# Fitting a nanobody to a Fusarium antifungal protein

This site on an antifungal protein from Fusarium poses a mixed chemical problem. Charged side chains and exposed backbone lie beside aliphatic and aromatic groups, so a binder must cover nonpolar surface while replacing the hydrogen bonds that polar groups would otherwise make with water.

Target sequence: MHFAAVLTAATALAMGASADANADASPEPHSKPGPYESVISARIWGSRDCGGHGNALNYGELTLRGIDNNECHKFEHKIKSVHQYSHADHCKLVLYHDDRCKHGKHIKDGQCRETLRRFRSYRVECK

Starting nanobody sequence: DVQLVESGGGLVQAGGSLRLSCAASGFFNSNYRGYWGRQAPGKGREWVSFISGSGKHAAYASSVKGRFTISRDNAKNTLYLQMNNLKPEDTALYYCAKQAIGGPSPGEPSWGQGTQVTVSS

All structures, and all verdicts on binding, are computed rather than measured. Numbering is sequential along each chain and follows no antibody scheme.

In the starting model, the binder's first recognition loop, CDR1, supplies Arg33, which forms a salt bridge with target Asp68. In CDR2, Ser52, Ser54 and His57 hydrogen-bond to target Glu71, while Phe50 rests against target Pro35, Tyr36 and Ile67. In CDR3, Gly103 pairs backbone to backbone with target Glu61.

Every mutation is in the binder, and each mutant is compared with its parent, the best design so far.

## Ile101 to Asn

The complex bearing Ile101 to Asn is predicted to be about as tight as the parent's. In CDR3, isoleucine only grazes the target. Asparagine lies against target Leu64, hydrogen-bonds to His73 and Tyr122, and pairs with the Thr63 backbone. These bonds may merely repay the cost of stripping water from an amide. The parent stays.

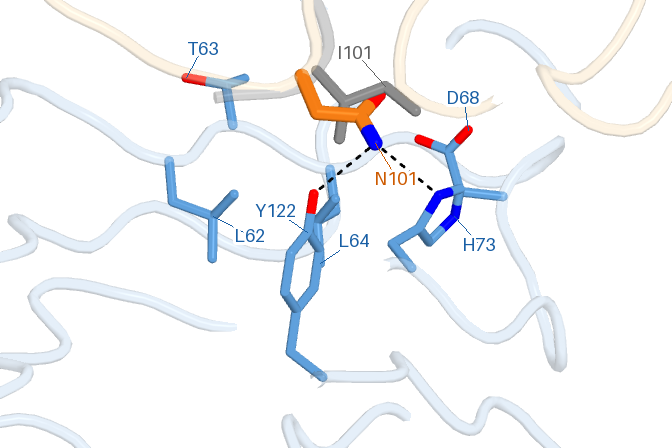
Ile101 to Asn, with the old side chain gray, the new one orange, and target residues including Thr63, His73 and Tyr122 blue. These views use one predicted model apiece and draw its polar contacts as dashes; only those that persist from model to model count as bonds in the text.

## Tyr32 to His, Arg33 to His, Ser52 to Asp and Ser54 to Met

Modeled together, Tyr32 to His, Arg33 to His, Ser52 to Asp and Ser54 to Met appear to impair binding severely. No reliable pose emerges, so the new contacts are unknown. Losing the salt bridge to target Asp68 could hurt, as could placing aspartate beside the negative target Glu71, but neither effect is isolated. The set is dropped.

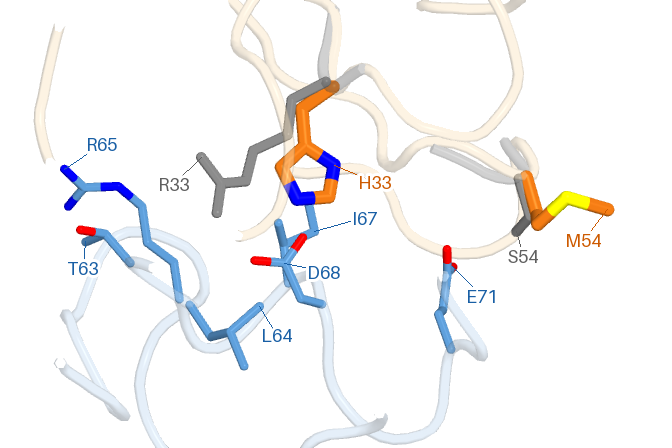
Arg33 to His and Ser54 to Met, laid onto the parent's pose near target Arg65, Asp68 and Glu71.

## Ser54 to Leu

The predicted grip of the Ser54 to Leu mutant tightens greatly. This CDR2 position keeps its backbone hydrogen bond to target Glu71 and trades the hydroxyl's bond for packing against that residue. As the pose shifts, binder Lys56 also engages Glu71, binder His57 loses its bond there, and binder Asn31 meets target Glu76.

Even glutamate has nonpolar carbons, and covering them may be worth more than an exposed hydrogen bond. This mutant becomes the parent.

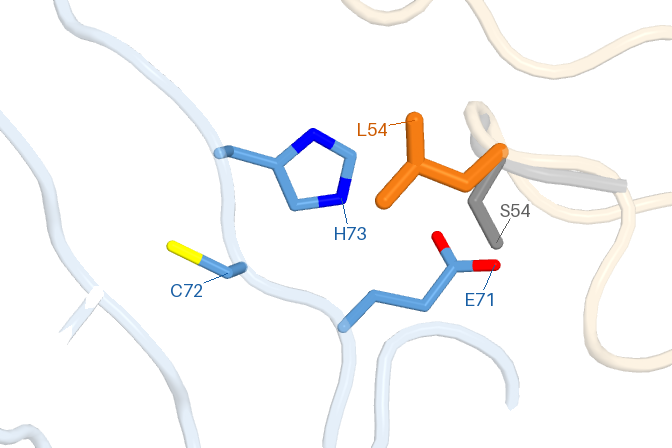
Ser54 to Leu beside target Glu71, Cys72 and His73.

## Glu108 to Gly

With Glu108 to Gly, the complex is expected to be looser than the parent's. The CDR3 glutamate only brushes target Ala4, glycine makes no lasting contact, and the pose moves. Direct contacts do not explain the loss, though glycine may make the loop floppier. Glu108 is retained.

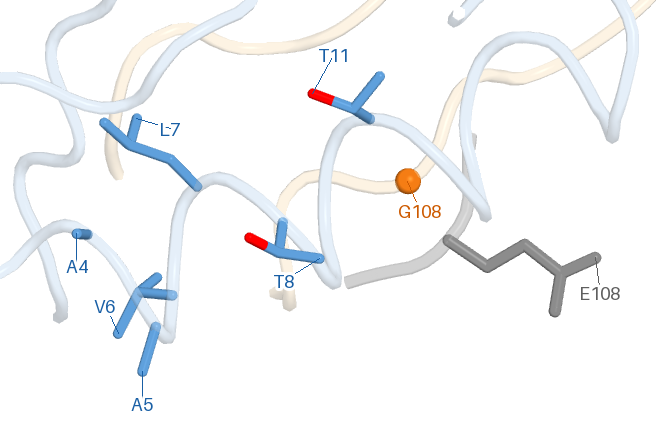
Glu108 to Gly near target Ala4, Leu7 and Thr8.

## Gln99 to Tyr

Here the model carries Gln99 to Tyr, which appears to weaken binding. At the base of CDR3, glutamine has only glancing contact with target Thr8, Ala9 and Arg65. Tyrosine finds no stable partner, and the binder repositions. The contacts leave the cause unclear, and Gln99 stays.

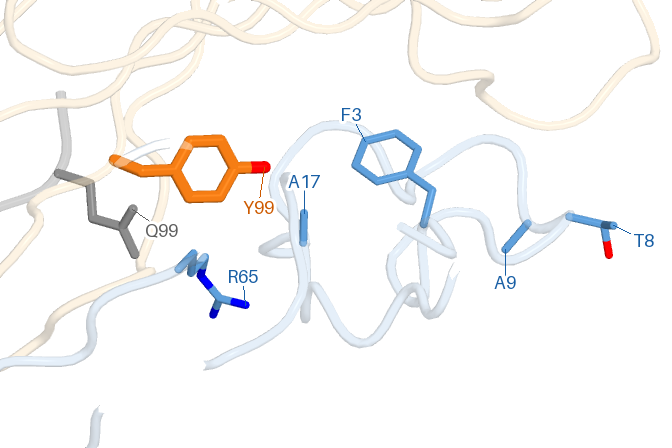
Gln99 to Tyr with target Thr8, Ala9 and Arg65.

## Ser52 to Asn

The Ser52 to Asn mutant's computed grip loosens sharply. In CDR2, serine fits against target Ile67 while hydrogen-bonding to target Glu71, whereas the mutant cannot be placed with confidence. Asparagine can also donate hydrogen bonds, so its size or geometry is probably the trouble. The parent is unchanged.

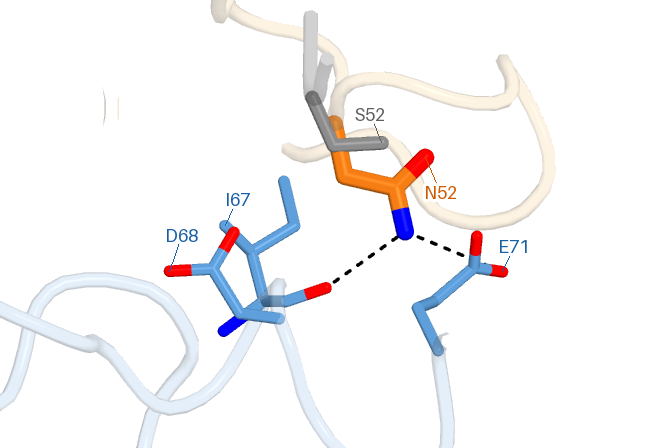
Ser52 to Asn beside target Ile67, Asp68 and Glu71.

## Ser52 to Trp

The complex bearing Ser52 to Trp is predicted to be far looser than the parent's. A bulky ring replaces the hydroxyl that bonds to target Glu71, and again there is no trustworthy pose. Together with the asparagine result, this suggests a space with little room for more than serine, which is kept.

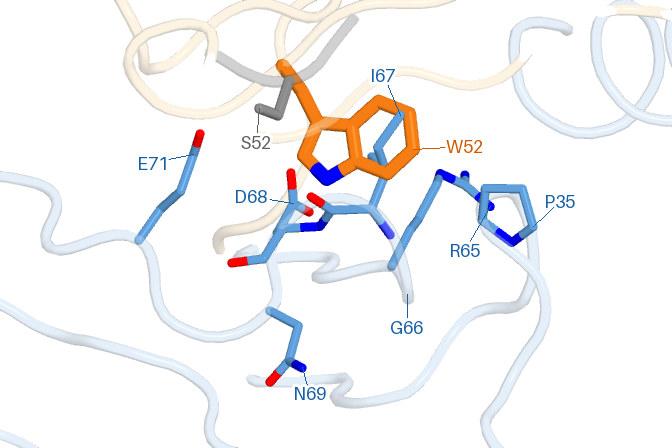
Ser52 to Trp, laid onto the parent's pose near target Ile67, Asp68 and Glu71.

## Gly102 to Ile

When Gly102 to Ile is modeled, it appears to enhance binding. This CDR3 glycine scarcely reaches target Glu61 and Leu62, but isoleucine nestles among target Ile44, Leu62, Phe75 and Tyr122. Burying that hydrophobic patch plausibly outweighs the accompanying loss of binder Asn31's contacts with target Glu76. Ile102 joins Leu54 in the new parent.

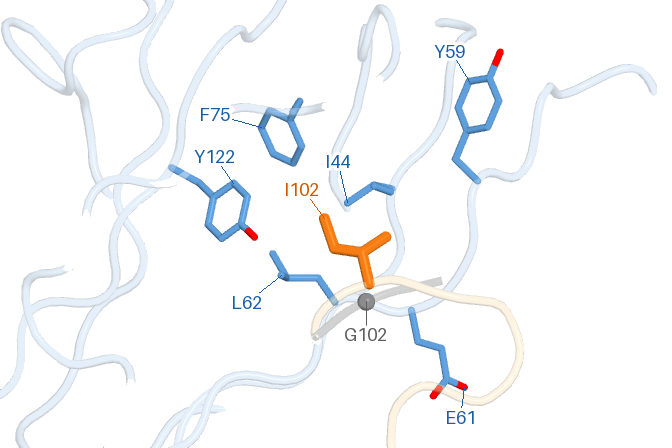
Gly102 to Ile with target Ile44, Leu62, Phe75 and Tyr122.

## Gly53 to Tyr

The Gly53 to Tyr mutant is predicted to grip far more weakly. The CDR2 glycine skims target Glu71 and His73. Tyrosine adds a backbone hydrogen bond to the former and leans on the latter, while binder Lys56 loses its bond to the target Asn70 backbone.

That exchange hardly explains so large a drop. The turn may need a backbone shape that glycine adopts more easily. Gly53 remains.

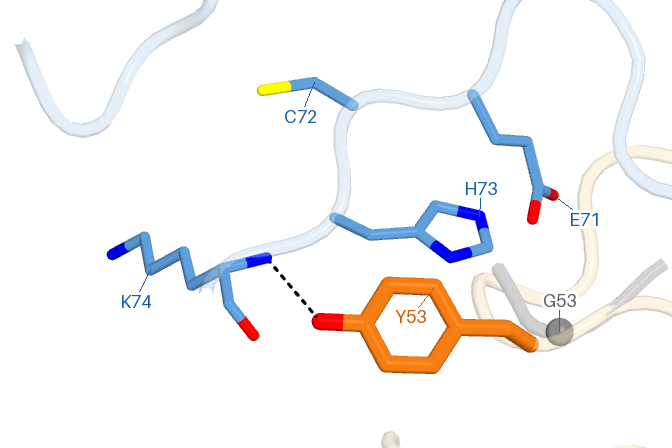
Gly53 to Tyr beside target Glu71 and His73.

## Phe27 to Asn, Gly53 to Lys, Leu54 to Tyr and Ile101 to Gln

With Phe27 to Asn, Gly53 to Lys, Leu54 to Tyr and Ile101 to Gln, the computed complex is much looser. Position 27 has no persistent contact before or after. Binder Lys53 and Gln101 gain hydrogen bonds to target Tyr122, and binder Tyr54 gains one to the target Lys74 backbone, while binder Asn29 loses its bond to target Glu76.

Extra contacts evidently need not improve a prediction. Replacing Gly53 is a suspect, given the previous mutant, but blame cannot be assigned. None is carried forward.

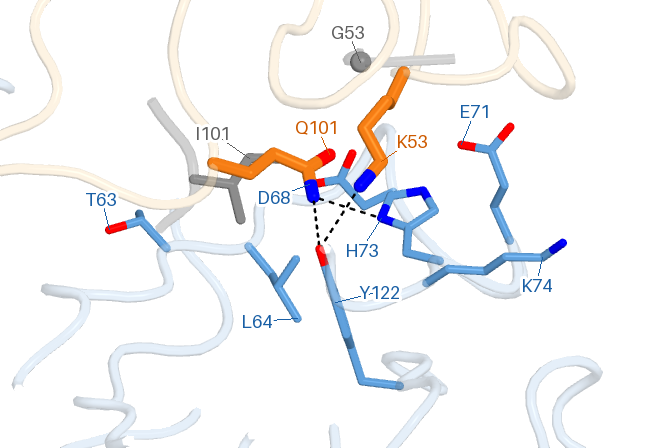
Ile101 to Gln and Gly53 to Lys with target Thr63, His73 and Tyr122.

## Leu54 to Arg

In the model, Leu54 to Arg appears to leave binding essentially unaffected. Like leucine, arginine lies against target Glu71 and His73 and bonds to Glu71 through its backbone. No salt bridge appears, so its hydrocarbon stem may simply stand in for leucine. The parent keeps Leu54.

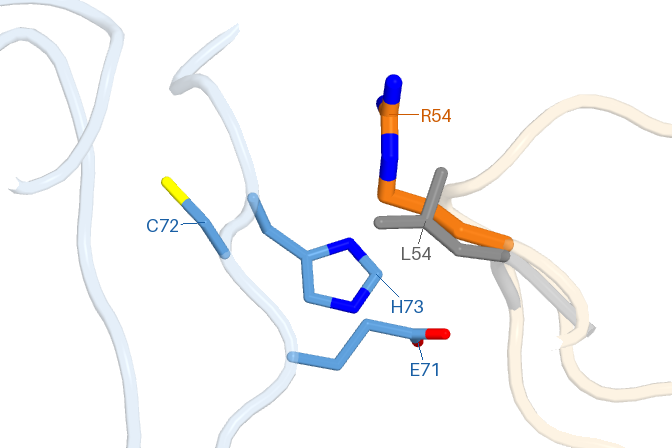
Leu54 to Arg beside target Glu71, Cys72 and His73.

## Arg33 to Trp, Tyr35 to Trp, Ala58 to Phe and Ile101 to Gln

Combining Arg33 to Trp, Tyr35 to Trp, Ala58 to Phe and Ile101 to Gln loosens the predicted grip drastically. In the parent, Arg33 bonds to target Asp68 and the Thr63 backbone, Ile101 also pairs with that backbone, and Tyr35 and Ala58 make little contact. The mutant has no dependable pose. The lost salt bridge and the added bulk are both possible causes, and the set is discarded.

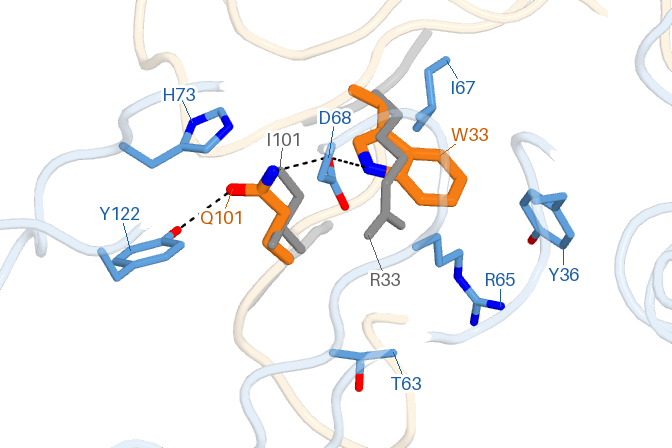
Ile101 to Gln and Arg33 to Trp with target Thr63, Arg65, Asp68 and His73.

## Ser105 to Thr

The complex bearing Ser105 to Thr is expected to be about as stable as the parent's. Neither residue holds on to the target from this CDR3 position. The pose shifts and binder Pro106 leaves target Glu61, at no evident net cost. Ser105 stays.

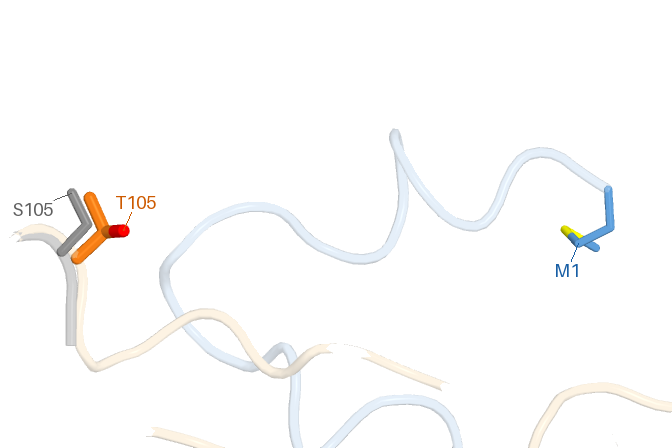
Ser105 to Thr with target Met1.

## Asn29 to Pro, Leu54 to Ile, His57 to Asn and Pro109 to Ile

Modeled as a group, Asn29 to Pro, Leu54 to Ile, His57 to Asn and Pro109 to Ile appear to strengthen binding. In CDR1, Pro29 gives up a hydrogen bond to target Glu76, but in the shifted pose binder Phe28 settles against target Phe75 and Glu76. In CDR2, Ile54 preserves leucine's contacts, while Asn57 keeps histidine's and adds a bond to the target Ile67 backbone. Position 109 still has no lasting contact.

Either new interaction could help, but no single mutation can claim the credit. All four enter the parent.

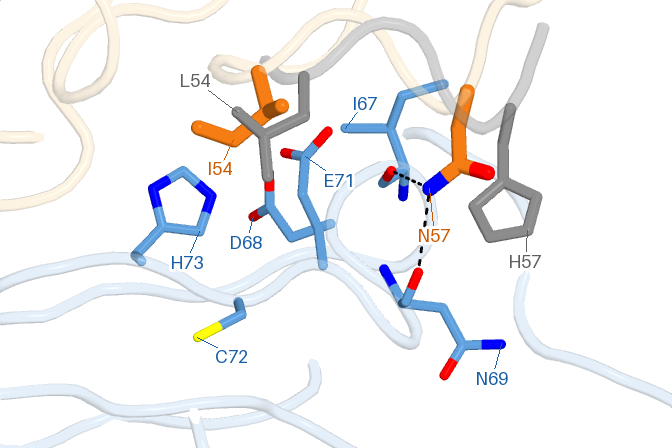
His57 to Asn and Leu54 to Ile with target Ile67, Asn69, Glu71 and His73.

## Ser30 to Glu

The Ser30 to Glu mutant's predicted grip neither tightens nor loosens appreciably. This CDR1 position keeps its backbone hydrogen bond to target His73, and glutamate adds one to the target Lys74 backbone. Competition from water may cancel the benefit. Ser30 is retained.

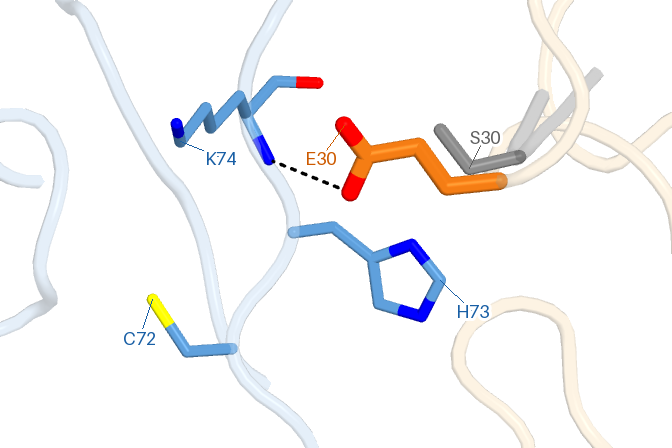
Ser30 to Glu beside target Cys72, His73 and Lys74.

## What this target wants from a binder

The best design differs from the start by Pro29, Ile54, Asn57, Ile102 and Ile109. It is predicted to bind far better, with a confidently modeled interface.

Final sequence: DVQLVESGGGLVQAGGSLRLSCAASGFFPSNYRGYWGRQAPGKGREWVSFISGIGKNAAYASSVKGRFTISRDNAKNTLYLQMNNLKPEDTALYYCAKQAIIGPSPGEISWGQGTQVTVSS

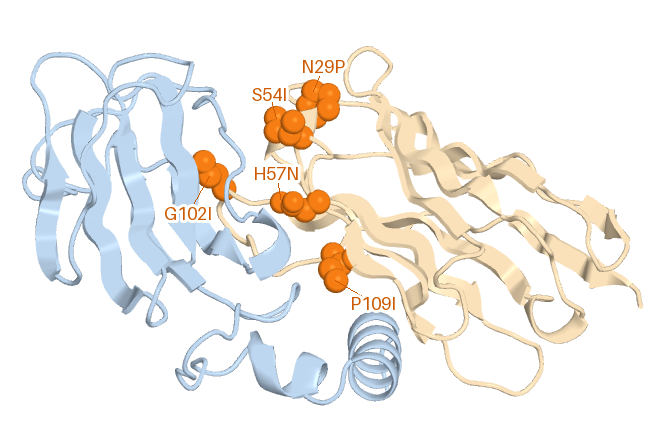
The whole final complex, with the target pale blue, the binder pale orange, and side chains that differ from the start as orange spheres.

The predictions favor nonpolar packing at two binder positions. Position 102 suits a hydrophobic side chain such as isoleucine, facing target Ile44, Leu62, Phe75 and Tyr122. Position 54 suits aliphatic carbons against target Glu71 and His73, whether from leucine, isoleucine or arginine.

Around these, the favored binder keeps a small hydroxyl side chain at 52 for target Glu71, glycine at 53, and a positive Arg33 opposite target Asp68. Its aromatic Tyr35, Trp47 and Phe50 cover target Tyr36, while Asn57, Ile101 and Gly103 bond to exposed target backbone.

The predictions argue against enlarging binder residues 52 or 53 and, less certainly, against replacing Arg33, which changes only alongside other mutations. They also counsel care at Gln99 and Glu108, despite their sparse contacts, and give little reason to add a polar side chain solely for another hydrogen bond.